A binder at this site on the phosphate ABC transporter substrate-binding protein from Pseudomonadota faced a mixed chemical problem. Aromatic rings and a leucine lay among arginines, an aspartate and several amides, so nonpolar surface had to be covered without leaving the neighboring polar groups short of partners.

The target sequence was: MEAQPPNIEHVILLVAHPDVSTSCLNKDTTRAIFAMRQRTWPDGQAVQVFVLPNRNPTHARFVKEQLAAYPHQLQLAWDRIVFSGMGQAPNRVRDLNEMRQRVASTPGAVGYLEREYLDESVQVISME

The starting minibinder, 63 residues long, was: SIRESALEVAEMAAEYIEAGEDDLDEIDWMLESLEFYRGYFGEDDEVYKLIEYYIRELRRIRQ

Here is the predicted structure of the unmutated complex.
Amino acid sequence: MEAQPPNIEHVILLVAHPDVSTSCLNKDTTRAIFAMRQRTWPDGQAVQVFVLPNRNPTHARFVKEQLAAYPHQLQLAWDRIVFSGMGQAPNRVRDLNEMRQRVASTPGAVGYLEREYLDESVQVISME
Amino acid sequence: SIRESALEVAEMAAEYIEAGEDDLDEIDWMLESLEFYRGYFGEDDEVYKLIEYYIRELRRIRQ
């Protein structure tokens, strides 16, 4: 029996503000960025991370598929950094429209979008 | 907030238990999270009591 093809409308893409010069990231670097352990792009520009709420299905899929983690694992990592005084949590957005708007308007920003939310206001970062 | 994070993990634990799931790696991460958050609430707090309940339930499944 042939496997059902993935639903392309639910493909989740890593996106960044147009001023970000990085066009490709590996999973380890992407995990470090979203875990708030890496705070700069390779060129030294500050990274501004945006995420959806933990219970949002797009967030859960992004974290599982692209970061090889679960939302609660990532949340715990953020809470440890914040409550130990060693860093800050990422910026929250309410939905994918706000994700696109905030990433498009914030220099150095990174986030994620489902393909149907993608437009020319943001750029796609390839994952290796 | 720490309170929101704790409640989210407790709710995930409740849903996990209701679904009858038993993936030990996920159970261990939920336990680690709940044990971390527990330290930020007094024993009389509703959240503390909820956390203690789910820690106990998850430990039972882990056996």

All structures and outcomes described here were computed predictions, and none was measured at the bench. In what follows, residues numbered 40 or lower belong to the binder, and those numbered 54 or higher to the target.

Initially, binder helix 1 placed I2 against F83 and M12 against H72, hydrogen-bonded S5 to D79 and E8 to N54, and paired E11 and E15 with R55. Along helix 2, E26 met Y70 and H72, W29 met Q73, E32 paired with R80, F36 covered L76, D79 and R80, and Y37 hydrogen-bonded to D79. Each mutant was made from, and compared with, the best design so far, called the template.

According to the structural model, S to M at position 33 with Y to K at position 37 decreased binding. S33 had only grazed H72 and L76, whereas Y37 had both packed against D79 and hydrogen-bonded to it. Although lysine could in principle pair with that aspartate, the mutant could not be placed reliably on the target.

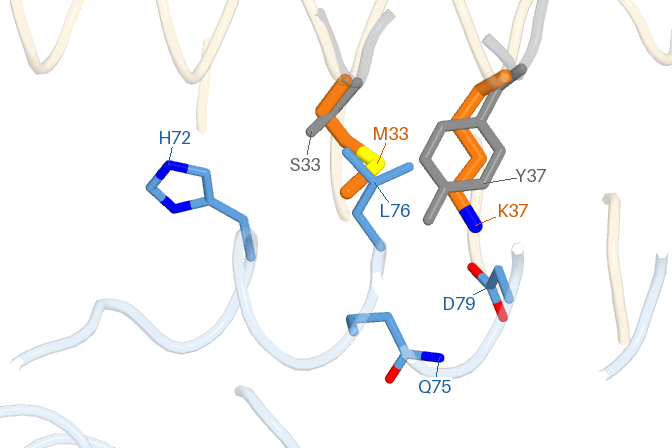
S to M at 33 and Y to K at 37 are overlaid on the template's pose, with old side chains gray, new ones orange, and target H72, Q75, L76 and D79 blue. Only one of the repeated predictions is pictured each time, with dashes for its possible hydrogen bonds; the text follows the consensus of the predictions, so the two can differ.

W to L at position 29 with Y to R at position 37 amounted to a predicted downgrade in binding. The pair removed two rings from helix 2, one lying against Q73 and the other against D79. No dependable complex emerged, and the cost could not be divided between them.

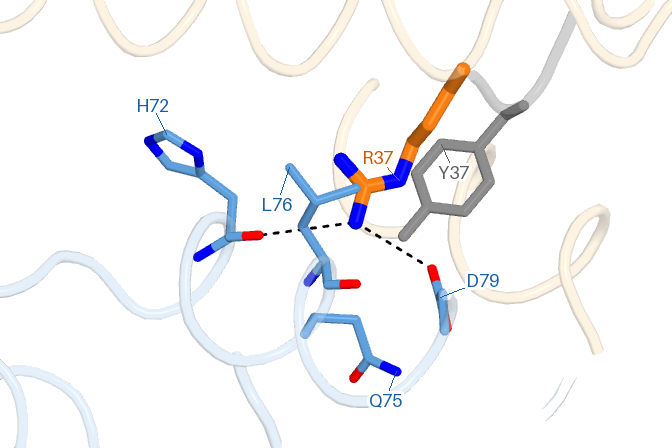
Y to R at 37 is shown near target H72, Q75, L76 and D79.

The computed effect of E to D at position 15 with S to R at position 33 was detrimental. One mutation shortened an acid that had reached R55, and the other put a long cation where serine had sat beside H72 and L76. Lost reach and crowding were both plausible, but the binder's placement was too uncertain to tell.

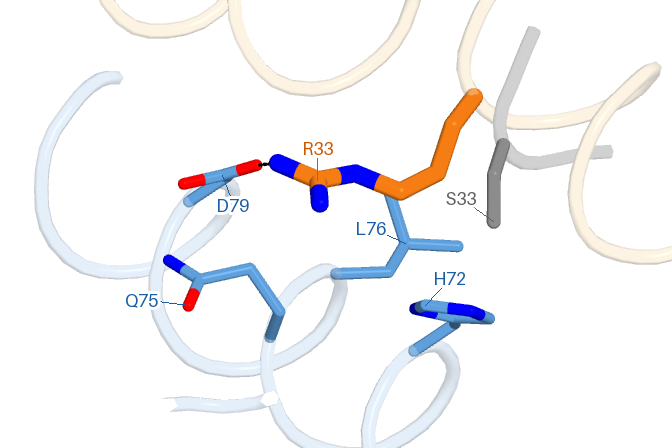
S to R at 33 is shown near target H72, Q75, L76 and D79.

Together, E to D at position 8, F to W at position 36 and Y to F at position 40 were expected to improve binding greatly. D8 kept the hydrogen bond to N54 and added contact with R55. The larger W36 ring still covered L76, D79 and R80 but also reached F83, while F40 settled against F83, which tyrosine had only brushed. Elsewhere, I2 shifted from F83 to D79, and E26 gained a salt bridge to K64. Better aromatic packing may have contributed, though no mutation was tested alone. This mutant became the template.

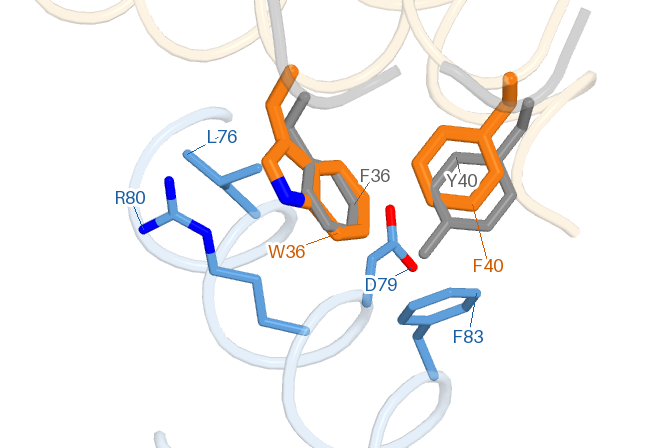
F to W at 36 and Y to F at 40 appear with target L76, D79, R80 and F83.

In the model, D to G at position 25 with E to I at position 26 sharply decreased binding. Glycine gave up the contact with Y70. Isoleucine still touched that ring, but the salt bridge to K64 and the contacts with H72 were gone. Although W29 gained contact with H72, hydrogen bonds from D8 to N54, D23 to Y70 and the M30 backbone to H72 also disappeared, suggesting a wider disturbance.

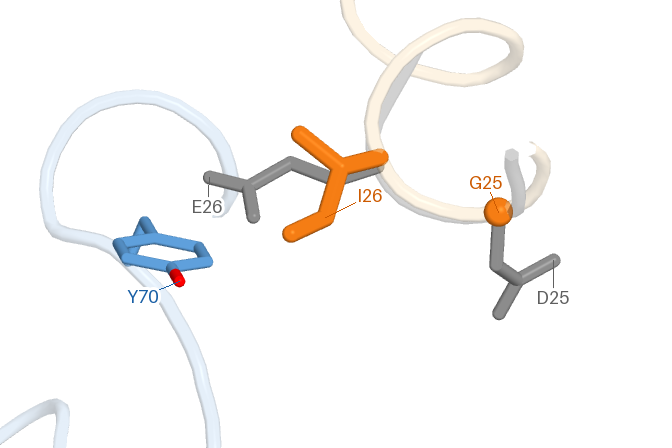
D to G at 25 and E to I at 26 appear beside target Y70, with the template overlaid on the mutant's pose.

D to E at position 23 with F to Y at position 40 represented a large predicted downgrade. The longer loop acid lost its hydrogen bond to Y70, D25 also left that ring, and E26 lost its bonds to K64 and H72. Y40 still lay against F83, so the visible losses clustered near the loop, though the added hydroxyl could not be ruled out as a cause.

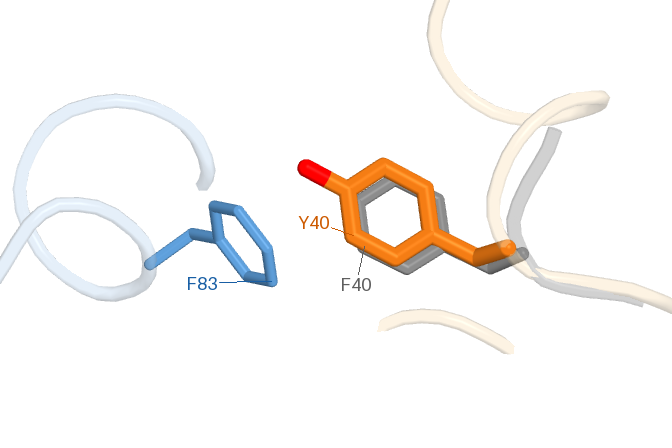
F to Y at 40 is drawn beside target F83.

The modelled effect of E to D at position 15 with W to F at position 29 was strongly detrimental. Aspartate, one methylene shorter, no longer formed the salt bridge to R55, and the smaller ring kept Y70 and Q73 but lost L76. The links from D8 to N54, D25 to Y70 and the E26 backbone to H72 went as well.

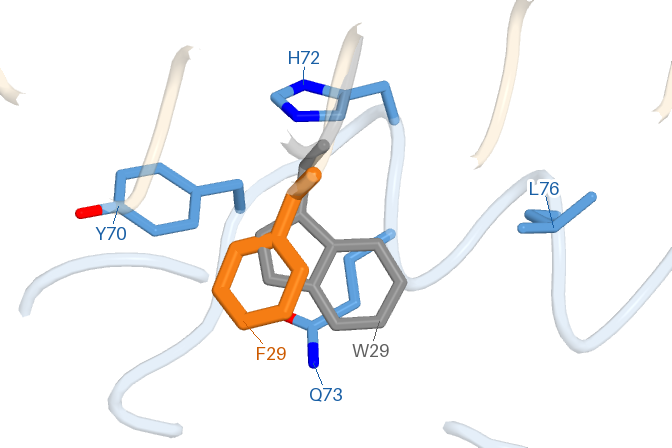
W to F at 29 is drawn among target Y70, H72, Q73 and L76.

M to E at position 12 with W to L at position 29 was predicted to improve binding. Methionine had rested against R55 and H72; glutamate lay against P71 and H72 and hydrogen-bonded to the H72 backbone. A carboxylate is a good partner for a backbone NH, which may have offset the retreat of position 29 to glancing contacts with H72 and Q73. S5 gained packing with Q75 and V9 with H72, D8 traded its N54 hydrogen bond for packing, and D23 and D25 left Y70. Both mutations entered the template.

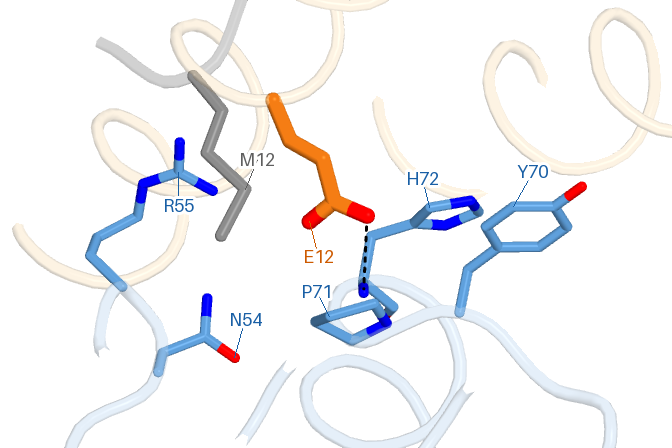
M to E at 12 is shown with target N54, R55, Y70, P71 and H72.

According to the model, D to Q at position 8 with V to N at position 9 greatly decreased binding. The pair removed a negative charge beside N54 and R55 and made a nonpolar contact with H72 polar. Either could have mattered, but there was no reliable complex to inspect.

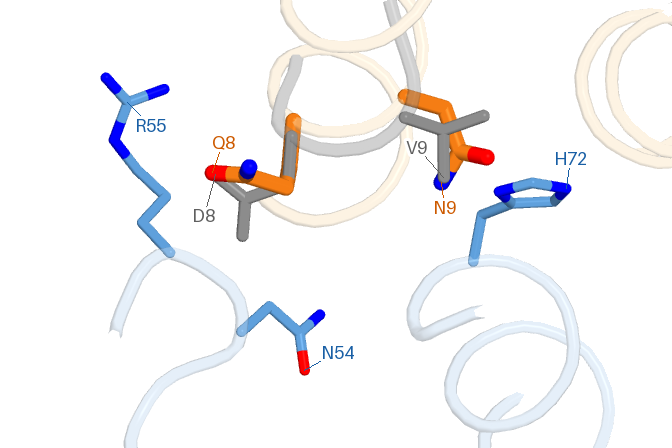
D to Q at 8 and V to N at 9 appear with target N54, R55 and H72.

D to E at position 8 with W to F at position 36 came out as a severe downgrade in predicted binding. These reversions altered the residues lying against N54 and R55 and spanning L76, D79, R80 and F83, and left the binding geometry unresolved. At least one of D8 and W36 therefore seemed important to this template.

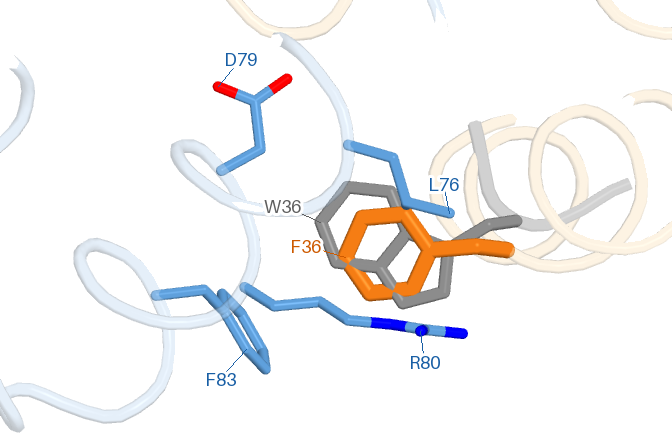
W to F at 36 is drawn with target L76, D79, R80 and F83.

The predicted effect of E to Q at position 12 with E to W at position 15 was highly detrimental. Neither new residue held a steady contact, so the H72 backbone bond and the salt bridge from position 15 to R55 both vanished. L29 reached Y70, but S5 and D8 lost packing, as though helix 1 had loosened without the two acids.

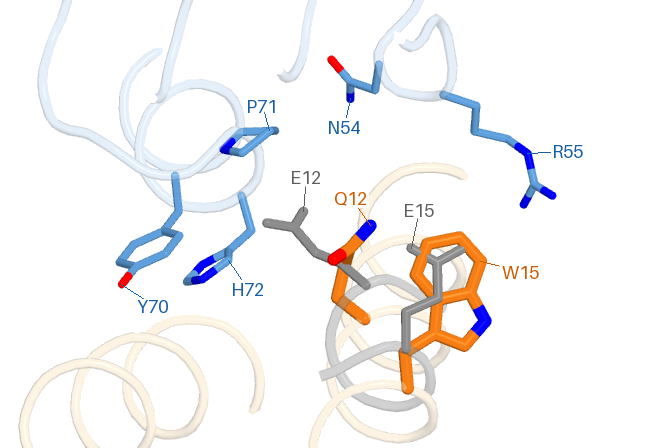
E to Q at 12 and E to W at 15 appear with target N54, R55, Y70, P71 and H72.

E to R at position 32 with S to E at position 33 was expected to impair binding severely. In the template, E32 paired with R80 and the small S33 hydrogen-bonded to H72. Repulsion between arginines and crowding at the histidine were reasonable explanations, but the mutant gave no trustworthy arrangement against which to check them.

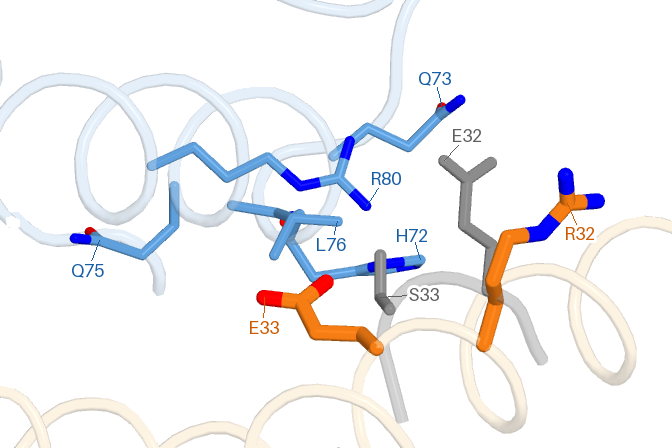
E to R at 32 and S to E at 33 appear with target H72, Q73, Q75, L76 and R80.

In the model, E to K at position 15, E to D at position 26 and F to D at position 40 together decreased binding steeply. D26 preserved both the packing and the hydrogen bond with Y70. However, K15 and D8 lost contact with R55, and D40 did not engage F83. A cation presumably suited the arginine as poorly as a carboxylate suited the phenyl ring.

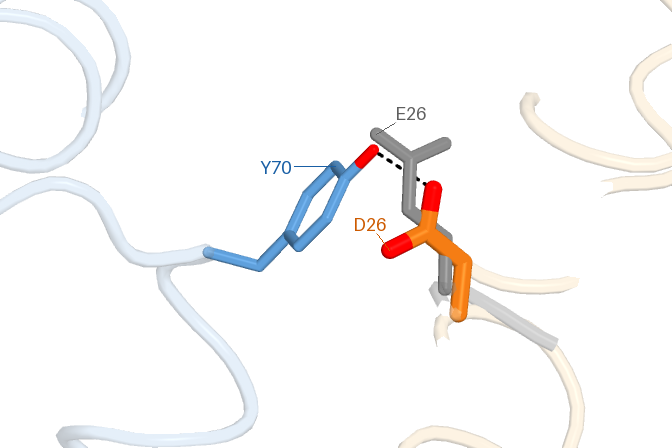
E to D at 26 is shown beside target Y70.

E to K at position 12 with E to M at position 32 was a major computed downgrade. A lysine side chain cannot accept a hydrogen bond from the H72 backbone, and methionine cannot form a salt bridge with R80. Those losses may explain why no convincing complex was found.

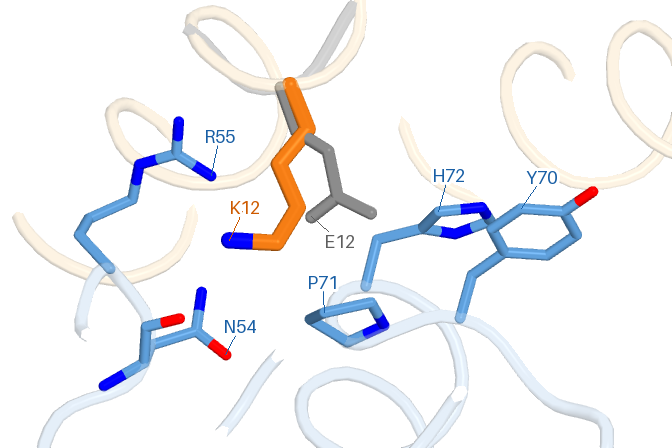
E to K at 12 is overlaid on the template's pose near target N54, R55, Y70, P71 and H72.

The effect of Y to Q at position 16 with I to V at position 17 on predicted binding was favorable. Neither of the original helix 1 residues had touched the target steadily. Q16 only skimmed Y70 and H72, and V17 made no lasting contact, so the interface did not explain the gain. Both mutations were carried into the template.

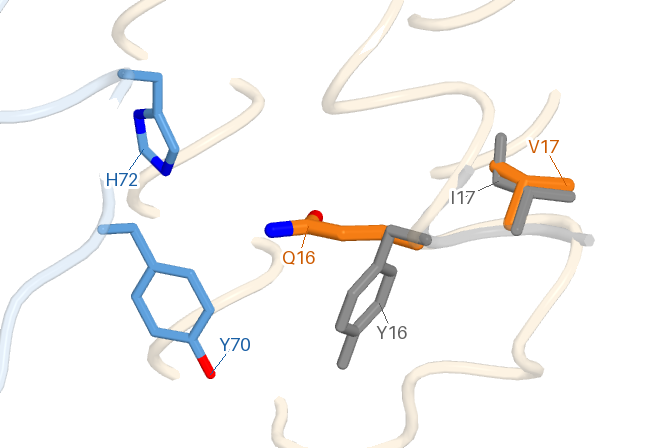
Y to Q at 16 and I to V at 17 appear with target Y70 and H72.

E to M at position 12 with W to F at position 36 was predicted to impair binding. Methionine touched N54, P71 and H72 but lacked the backbone hydrogen bond, while phenylalanine kept only L76 and R80. D8 also lost its packing, and E26 its hydrogen bond to H72. New packing by E11 and L29 apparently did not compensate.

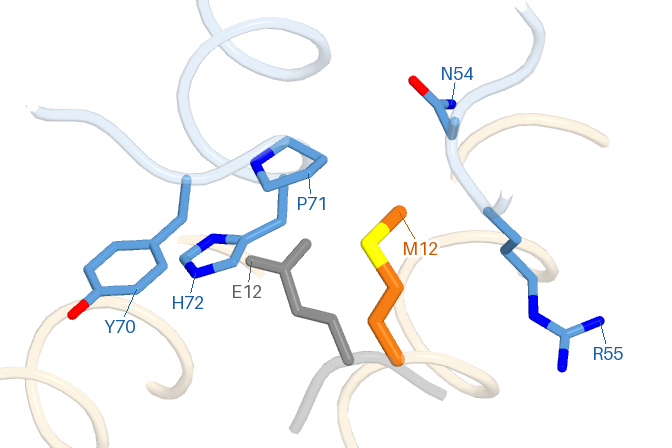
E to M at 12 is drawn with target N54, R55, Y70, P71 and H72.

According to the model, D to L at position 8 with E to N at position 21 decreased binding. Leucine still touched N54 but lost the hydrogen bond and the contact with R55, consistent with this polar spot preferring an acid. In the loop, position 21 lost only a faint contact with Y70. Meanwhile, E26 switched its hydrogen bond from H72 to Y70, and E32 gained contact with L76.

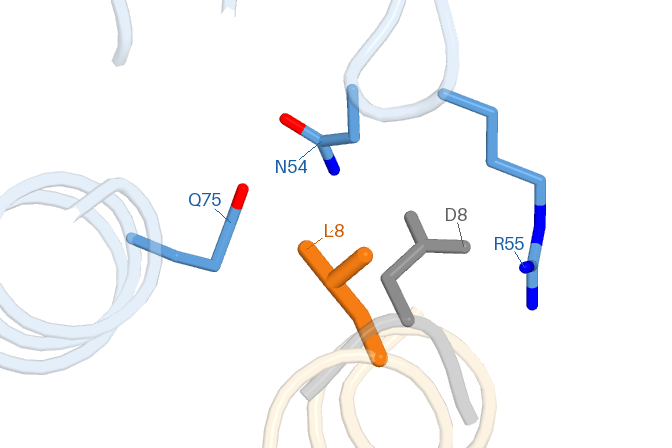
D to L at 8 is shown near target N54, R55 and Q75.

D to E at position 8, E to Y at position 12 and S to K at position 33 added up to a large predicted downgrade. Each enlarged a hydrogen-bonding residue, the first at N54 and the others at H72. Crowding was a possible cause, although the mutant's position on the target remained uncertain.

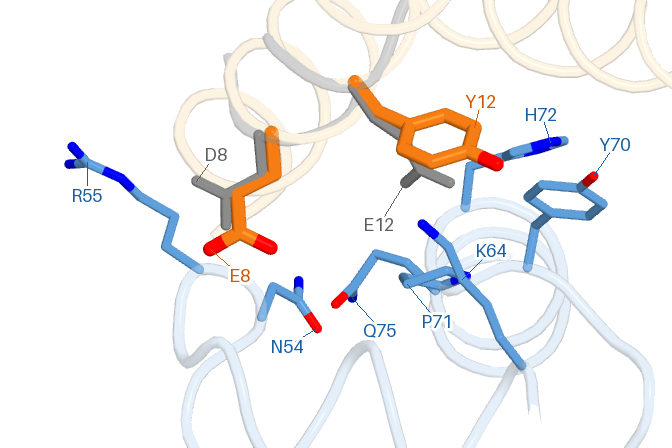
D to E at 8 and E to Y at 12 are overlaid on the template's pose near target N54, R55, K64, Y70, P71, H72 and Q75.

The computed effect of E to D at position 11, Y to R at position 37 and F to W at position 40 was strongly detrimental. E11 had paired with R55, and F40 had rested against F83. Y37 had packed against L76 and D79 while hydrogen-bonding to D79 and the Q75 backbone, a combination probably hard for arginine to reproduce. No reliable structure showed which change mattered most.

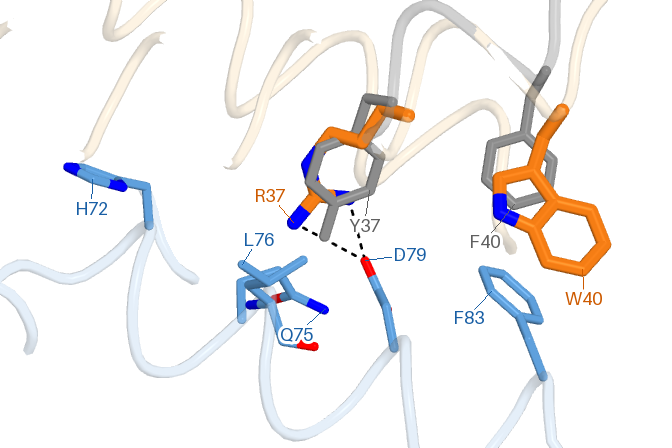
Y to R at 37 and F to W at 40 appear with target H72, Q75, L76, D79 and F83.

The best design overall thus carried D8, E12, Q16, V17, L29, W36 and F40. Its interface was modelled with confidence, and it was predicted to bind far better than the start.

Its sequence was: SIRESALDVAEEAAEQVEAGEDDLDEIDLMLESLEWYRGFFGEDDEVYKLIEYYIRELRRIRQ

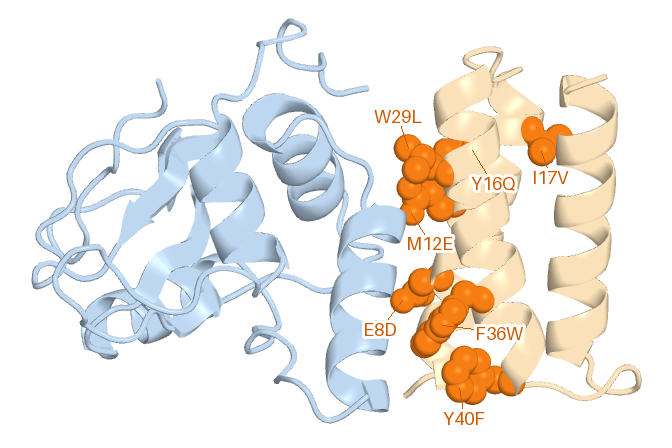
The final complex is shown with the target pale blue, the binder pale orange, and side chains that differ from the start as orange spheres.

For this target, the predictions favored acids on binder helix 1: a short one at position 8 for N54 and R55, glutamate at 11 for R55, and glutamate at 12 for the H72 backbone. I2, S5 and V9 supported them at D79, Q75 and H72. On helix 2, they favored E26 and M30 beside H72, a small hydrogen-bonding serine at 33, an acid at 32 opposite R80, and the aromatic group W36, Y37 and F40 over L76, D79 and F83. A large ring at 29 appeared dispensable once E12 was present.

The predictions disfavored mutants that put cations in place of the acids at 12, 15 or 32, shortened E15, enlarged S33, or exchanged the rings at 37 and 40 for charged side chains. Because mutations always came in groups, these individual preferences remained inferences. Together they pointed to a binder with carboxylates of suitable reach at the target's arginines and H72 backbone, and broad aromatic cover along the helix bearing F83.